The target is a nuclear transport factor 2 family protein from Alphaproteobacteria. Its binding site spans a helical surface, neighbouring loops and several strands.

Target sequence: MQSCKLPARHPQLDPHYRRPGIVNAIDALAIVRQYHEVLNAFDVNLVKPLIAPDATYHSPAIGVLAGREAILQSMSTYFAEYPDQHSFDDSMELVAPQVVRSAWRLAATSRSSGKAFRRAGVEHVTLNDQGQILRVEVSDT

The starting design is a helical minibinder of 93 residues: MSEAYRELLREFAEAAGSEELARQLERMILEHVEEHGPDLGSLLEAAKRFVRERTADRPPAEQLRILLAGVRIVRHFYFHELGMDDGLRRAAQ

Predicted structure:
Amino acid sequence: MQSCKLPARHPQLDPHYRRPGIVNAIDALAIVRQYHEVLNAFDVNLVKPLIAPDATYHSPAIGVLAGREAILQSMSTYFAEYPDQHSFDDSMELVAPQVVRSAWRLAATSRSSGKAFRRAGVEHVTLNDQGQILRVEVSDT
Amino acid sequence: MSEAYRELLREFAEAAGSEELARQLERMILEHVEEHGPDLGSLLEAAKRFVRERTADRPPAEQLRILLAGVRIVRHFYFHELGMDDGLRRAAQ
């Protein structure tokens, strides 16, 4: 038997006033941390349930990928080309109820050319009400 | 081995409900590096196979938690215990 310990909120003008099935049960930081950990496991089958079917992915290098299948295909190609890719999140913070900003750095070696590369940037991940990733927006620094 | 590495092994054992699986994972990691060298990609694949073969009968959410606990061990081992530092974390400090 598990106790449910919700932080108490005082009722007069409840800032947590919400409809059934909406958001305050979603721990967006935990979800995005898991997403990044799953990326570091290099397995698109682990990524797939985290991505909303109608999700979009935006980056300067790729442009816009529309739909979960396009995102997963791009990830599969990326994992095959950079099998030693690794990243570190310098910070991760909730900037809106369902939007997480992270600052990241990564290093990888191209399998086809042997050339090492490093990137750093910022990512905003937007979740839908089911806690799935709906939008990813990446900018390099 | 560092205290951070031991803590990650304890987290894996807790997630898996098995200290024996954690010992087996550690042995697999060490044997893999001895036999194949310190290659992150191949080590991650070996660790994922190890976990999947031993947790296939568990609920999917539990399988994922155990798998990710294993991935955390492999990454820490590679970058911090083997010293495969590429300068990435140093720039953050």
């Amino acid at each position: 038997m598990q106790s449910c310990k919700l932080p108490a909120r005082h009722p007069q003008l409840d800032p947590h006033y919400r409809r059934p099935g909406i958001v305050n049960a979603i721990d967006a930081l935990a979800i995005v941390r898991q997403y990044h950990e799953v990326l570091n496991a290099f397995d698109v089958n682990l990524v797939k349930p985290l991505i909303a079917p109608d999700a979009t992915y935006h980056s300067p290098a790729i442009g816009v990928l529309a739909g979960r299948e396009a995102i997963l295909q791009s990830m599969s190609t990326y994992f095959a080309e950079y099998p030693d890719q690794h990243s570190f999140d310098d910070s991760m913070e909730l900037v809106a109820p369902q939007v997480v900003r992270s600052a990241w750095r990564l290093a990888a070696t191209s399998r086809s050319s042997g050339k090492a590369f490093r990137r750093a940037g910022v990512e905003h991940v937007t979740l839908n009400d089911q806690g799935q990733i709906l939008r990813v927006e990446v900018s390099d620094t | 081995m560092s205290e951070a590495y031991r803590e990650l092994l304890r987290e894996f054992a807790e997630a898996a409900g098995s200290e024996e699986l954690a010992r087996q994972l550690e042995r697999m990691i060490l044997e893999h590096v001895e036999e194949h060298g310190p290659d992150l990609g191949s080590l991650l694949e070996a660790a994922k196979r190890f976990v999947r073969e031993r947790t296939a009968d568990r609920p999917p959410a539990e399988q994922l938690r155990i798998l990710l606990a294993g991935v955390r061990i492999v990454r820490h081992f590679y970058f911090h215990e083997l010293g495969m530092d590429d300068g990435l974390r140093r720039a953050a400090q």

The helical side of the site includes target Glu37, Val38, Asn40 and Ala41, followed by a loop bearing Phe42 and Asp43. A second loop, Pro83 to Gln85, leads into the strands, which present His86, Phe88, Arg105 to Ala107, and Arg118. The binder initially meets the helical side with helices 3 and 4, and the strands with helices 4 and 5.

All structures and binding outcomes described here come from computational prediction, not measurement. Each trial makes one or more replacements in the incumbent, the best design so far, and is judged against it.

## Trial 1: R75M

The binder bearing R75M is predicted to engage the target far less tightly than the starting design does. Binder Arg75, in helix 4, rests against target Asn40 and hydrogen bonds to the backbone of Ser87. Methionine cannot donate such a bond, which may explain why no reliable binding arrangement emerges.

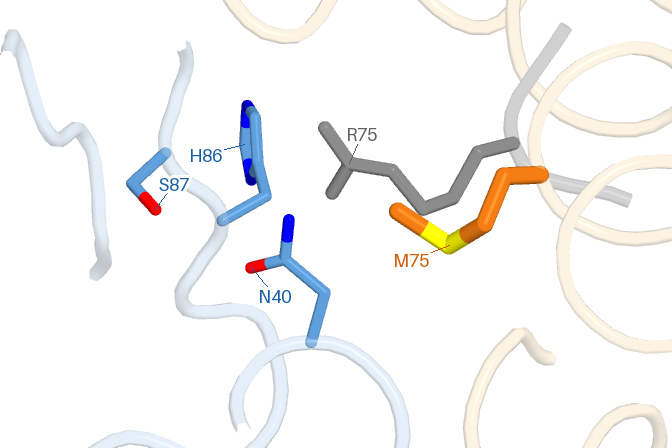
R75M beside target Asn40, His86 and Ser87, with the old side chain in gray, the new one in orange and target residues in blue. These views use one predicted model apiece and draw its polar contacts as dashes; a bond that most other predictions lack is treated as absent in the text.

## Trial 2: L68K

According to the model, L68K likely diminishes binding severely. Binder Leu68, in helix 4, lies against target Glu37 and Val38. Although lysine could in principle pair with the glutamate, the variant cannot be placed with confidence, suggesting that this patch needs nonpolar packing more than another charge.

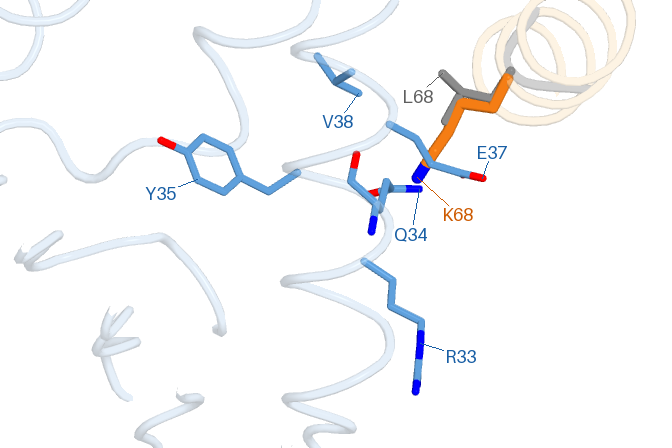
L68K, laid onto the earlier design's pose, near target Arg33, Gln34, Tyr35, Glu37 and Val38.

## Trial 3: R75I

With R75I applied, predicted binding is greatly reduced. Isoleucine is short, branched and nonpolar, and probably cannot replace the arginine's link to the backbone of target Ser87. The modelled complex is again uncertain, and the starting design remains the incumbent.

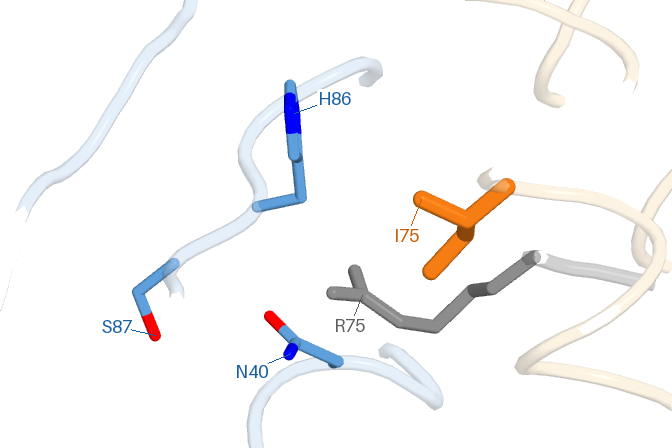
R75I with target Asn40, His86 and Ser87.

## Trial 4: D86Y

The binder bearing D86Y is expected to engage the target about as tightly as the incumbent does. Binder Asp86, in helix 5, only grazes target His86, Ala107 and Arg118. The tyrosine variant gains a backbone hydrogen bond to Arg118, while binder Arg75 comes against target His86. These additions bring no clear benefit, and the replacement is not kept.

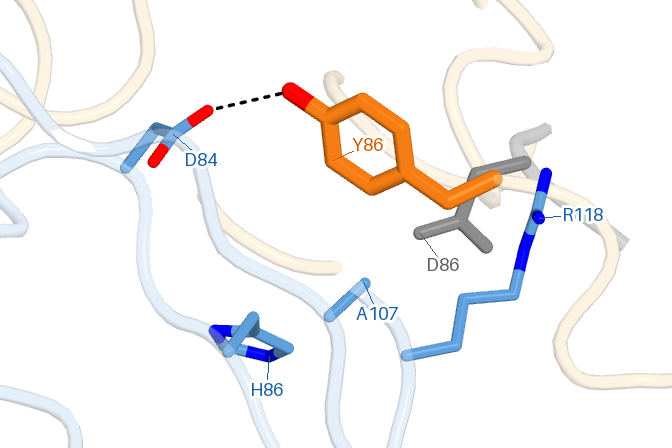
D86Y among target Asp84, His86, Ala107 and Arg118.

## Trial 5: L88W

The model indicates that L88W likely enhances binding. Binder Leu88, in helix 5, contacts target Phe88, Arg105 and Leu106, with a backbone hydrogen bond to Arg105. Tryptophan gives up that bond and Phe88 but extends to Arg118 and Arg119. Its broad ring plausibly suits these strands, since arginines pack well against aromatic faces. This variant becomes the incumbent.

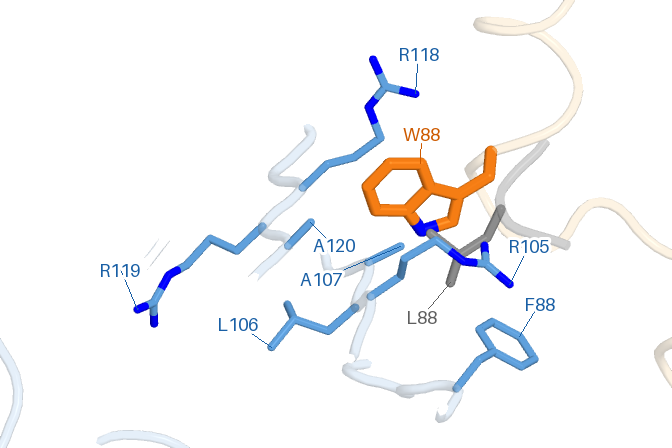
L88W with target Phe88, Arg105 to Ala107, and Arg118 to Ala120.

## Trial 6: D86S

With D86S applied, binding is predicted to be reduced. In the new incumbent, binder Asp86 makes a backbone hydrogen bond to target His86 and touches target Phe88. Serine holds no lasting contact and the binder shifts, so the aspartate may help to seat helix 5. It is retained.

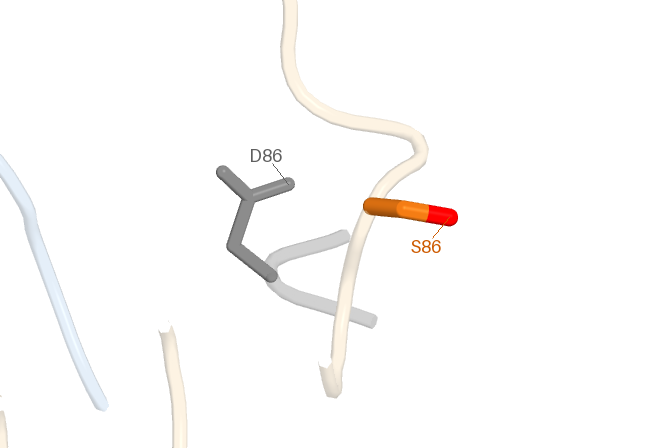
D86S, with the old binder laid onto the new pose and no target residue close enough to draw.

## Trial 7: G41P and A91L

The binder bearing G41P and A91L is modelled as engaging the target more tightly than the incumbent does. In helix 3, proline reaches target Pro83, where glycine had no stable contact. In helix 5, Ala91 only brushes target Arg118, whereas leucine lies against Arg105 and Leu106 and forms a backbone hydrogen bond to Arg105.

The added nonpolar surface seems to outweigh two lost contacts, binder Leu68 with target Gln34 and binder Trp88 with target Leu106. Both replacements are carried forward, and neither can be credited alone.

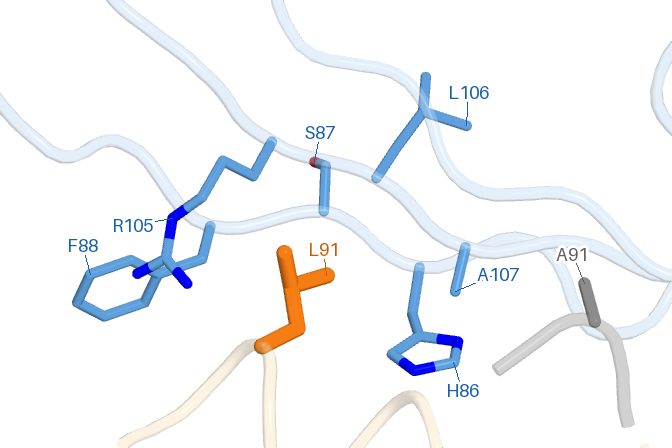
A91L, with the old binder laid onto the new pose, near target His86 to Phe88 and Arg105 to Ala107.

## Trial 8: V71K

By the model's account, V71K likely causes a large loss of binding. Binder Val71, in helix 4, sits against target Asn40 and Ala41. A long, charged lysine probably fits this close contact poorly, although the variant yields no dependable structure to confirm it. Valine stays.

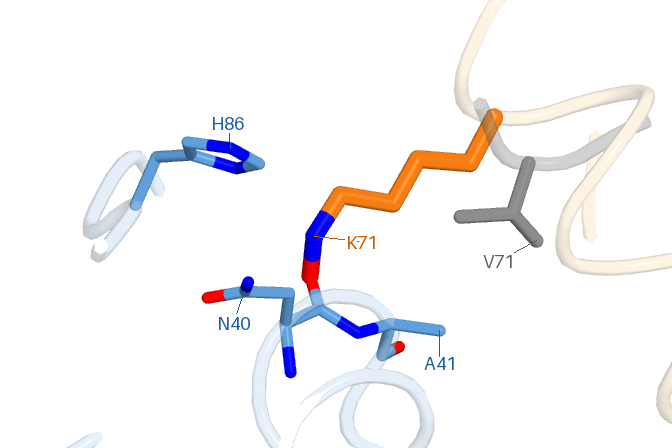
V71K with target Asn40, Ala41 and His86.

## Trial 9: F79L and L91F

With F79L and L91F applied, computed binding is reduced. Leu79, in binder helix 4, still touches target His86. Binder Phe91 keeps contact with target Arg105 but loses the backbone hydrogen bond and Leu106, spreading instead over Arg118 to Ala120. Binder Trp88 also gains target Phe88 and Ala107. The wider contact does not help, and since either replacement could be responsible, the cause remains open. Neither is kept.

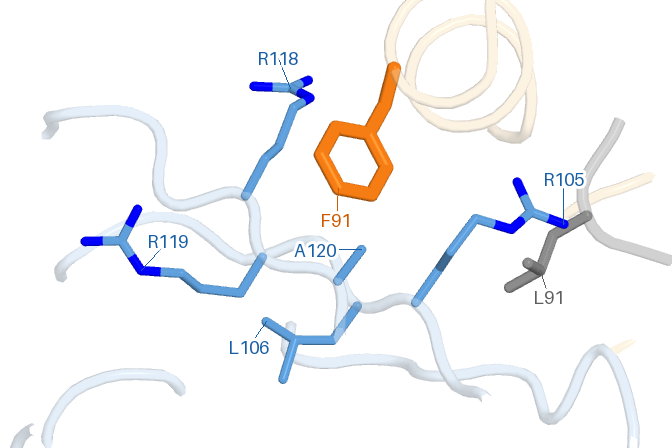
L91F, with the old binder laid onto the new pose, near target Arg105, Leu106 and Arg118 to Ala120.

## Trial 10: R75H

The binder bearing R75H is predicted to hold the target far less tightly than the incumbent does. Binder Arg75 now hydrogen bonds to the backbones of target Asn40 and Gln85. Histidine still touches Asn40 but makes neither bond, presumably because it is too short. Renewed contact between binder Trp88 and target Leu106 does not compensate, and arginine stays.

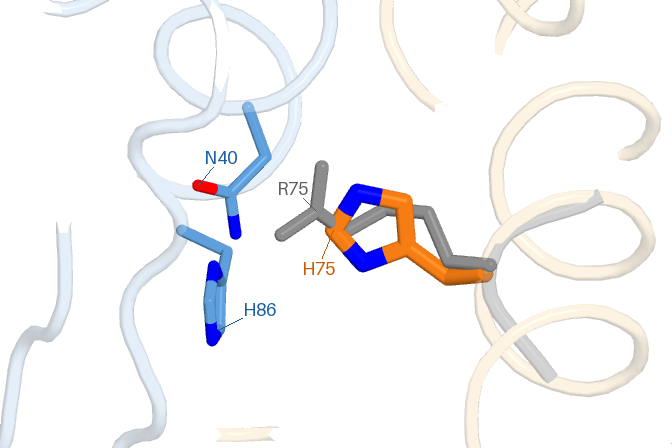
R75H, with the old binder laid onto the new pose, beside target Asn40 and His86.

## Trial 11: P41I

According to the model, P41I likely diminishes binding. Isoleucine preserves the contact with target Pro83 and adds Phe42, so the contacts do not explain the loss. Proline, which is retained, may be better suited to the start of binder helix 3 because it constrains the backbone.

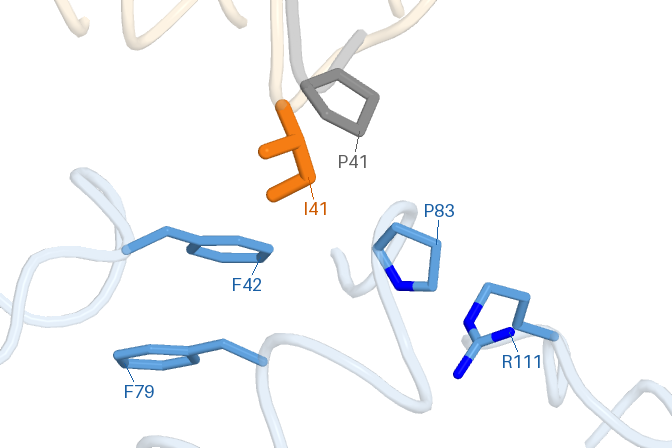
P41I among target Phe42, Phe79, Pro83 and Arg111.

## Trial 12: F79S

With F79S applied, binding is expected to fall sharply. Binder Phe79 lies against target His86, whereas the small serine has no consistent partner. Losing that packing probably matters more than the contact gained between binder Trp88 and target Phe88. The incumbent is unchanged.

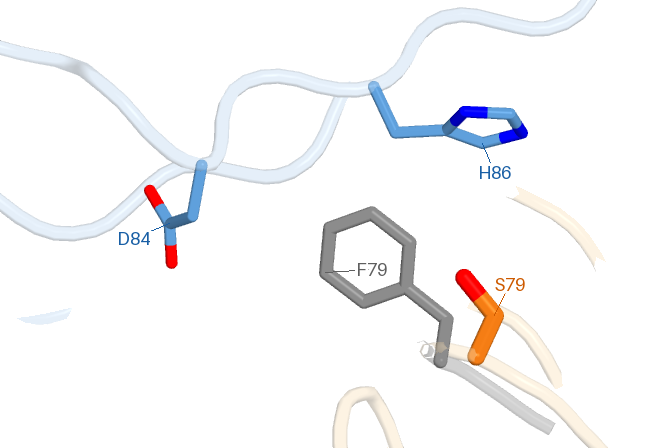
F79S beside target Asp84 and His86.

## Trial 13: F79Q

The binder bearing F79Q is predicted to engage the target less tightly than the incumbent does. Glutamine keeps the contact with target His86 and adds a hydrogen bond to it. Binder Arg75 also bonds to that histidine, and binder Leu91 reaches target Arg118. The loss is milder than with serine, but the extra bonds apparently cannot replace an aromatic face, perhaps because polar groups must shed water to form them. Phenylalanine stays.

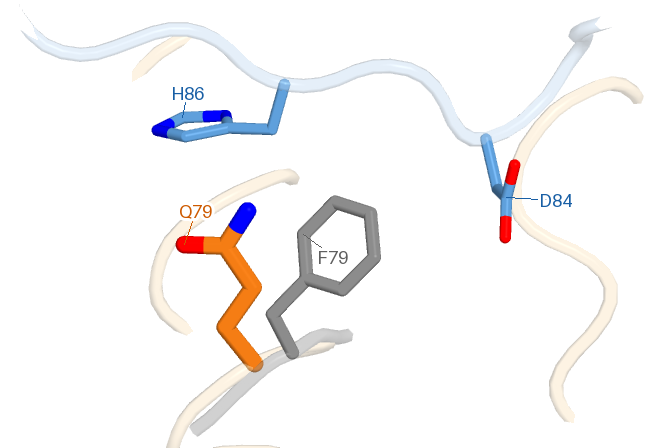
F79Q beside target Asp84 and His86.

## Trial 14: L40F and V71A

The model indicates that L40F and V71A together likely diminish binding greatly. Binder Leu40, in helix 3, only skims target Pro83 and Asp84, and phenylalanine finds no stable contact. Binder Ala71 loses valine's hold on target Asn40 and Ala41, while binder Arg75 trades packing against Asn40 for target Phe88.

Binder Trp88 and Leu91 gain target Leu106 and Arg118, respectively, but the pair of replacements is discarded. Loosening around Asn40 is a plausible cause of the loss, though V71A is not tested alone.

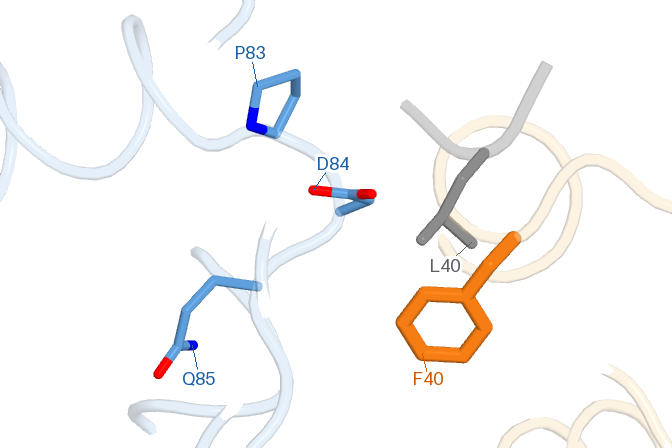
L40F near target Pro83, Asp84 and Gln85.

## Trial 15: D85N

With D85N applied, predicted binding is enhanced. Binder Asp85, in the loop before helix 5, touches target His86 but lies close to the likewise negative target Asp84. Asparagine is similar in size, is neutral and makes no persistent contact, so the gain probably comes from relieving repulsion. This variant becomes the incumbent.

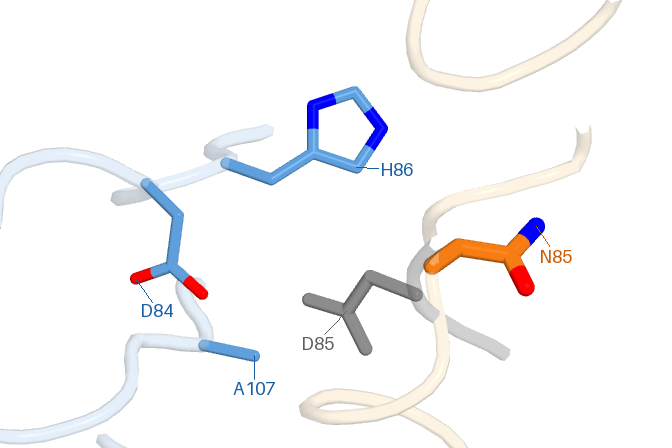
D85N near target Asp84, His86 and Ala107.

## Trial 16: R90E

The binder bearing R90E is modelled as engaging the target about as tightly as the incumbent does. Binder Arg90, in helix 5, has only marginal contact with target Ala116, while glutamate forms a salt bridge with target Arg118. Competition from water may leave that bridge with little net value. The replacement is not adopted.

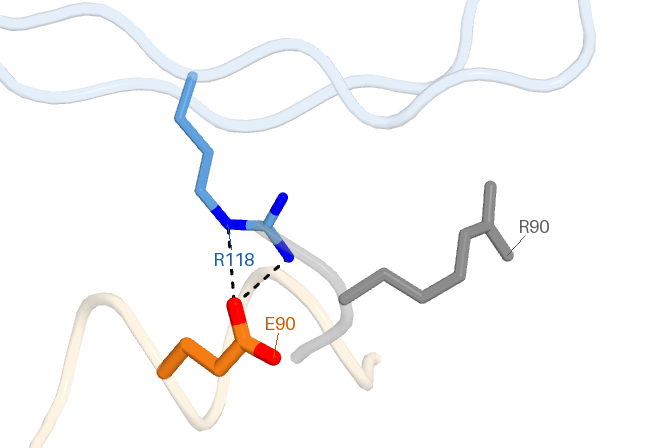
R90E, with the old binder laid onto the new pose, beside target Arg118.

## Trial 17: R75M

By the model's account, R75M likely diminishes binding severely in this incumbent too. Methionine now settles against target Asn40 and His86, but the hydrogen bonds to the backbones of Asn40 and Gln85 are gone. Packing alone appears insufficient here, and arginine is retained.

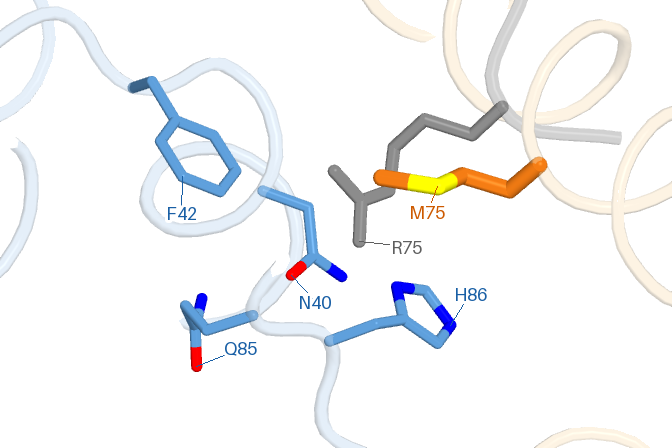
R75M among target Asn40, Phe42, Gln85 and His86.

## The resulting design and the target's preferences

The best design overall carries G41P, D85N, L88W and A91L. It is predicted to bind far better than the starting design, and its interface is modelled with confidence.

Final sequence: MSEAYRELLREFAEAAGSEELARQLERMILEHVEEHGPDLPSLLEAAKRFVRERTADRPPAEQLRILLAGVRIVRHFYFHELGMNDGWRRLAQ

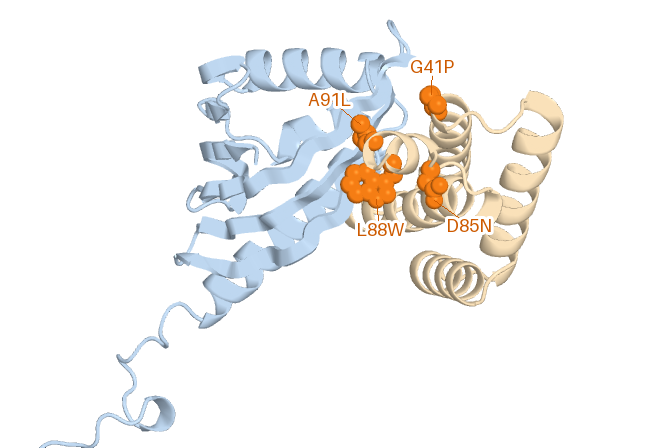
The whole final complex, with the target in pale blue, the binder in pale orange and side chains that differ from the start as orange spheres.

The predictions favor an interface built on binder helix 4. Position 75 needs arginine, apparently to reach the target backbone with hydrogen bonds, as methionine, isoleucine and histidine all fare far worse. Around it, nonpolar Leu68 covers target Glu37 and Val38, compact Val71 fits against Asn40 and Ala41, and aromatic Phe79 meets His86. Salt bridges join binder Lys48 and Arg52 to target Asp43, and binder Arg72 to target Glu37, though no trial tests them.

At the edges, the predictions favor a neutral residue at binder position 85, tryptophan at 88, and proline at 41 together with leucine at 91. Pro41 rests on target Pro83, but the contacts of helix 5 are less certain: in the final complex, Leu91 lies against target Ala107 and Arg118, and Trp88 is no longer among the main contacts.

By the same predictions, a binder should avoid lysine at positions 68 and 71, polar side chains at 79, serine at 86 and negative charge beside target Asp84. An added hydrogen bond or salt bridge does not by itself improve predicted binding, and is a poor trade for the packing of helix 4.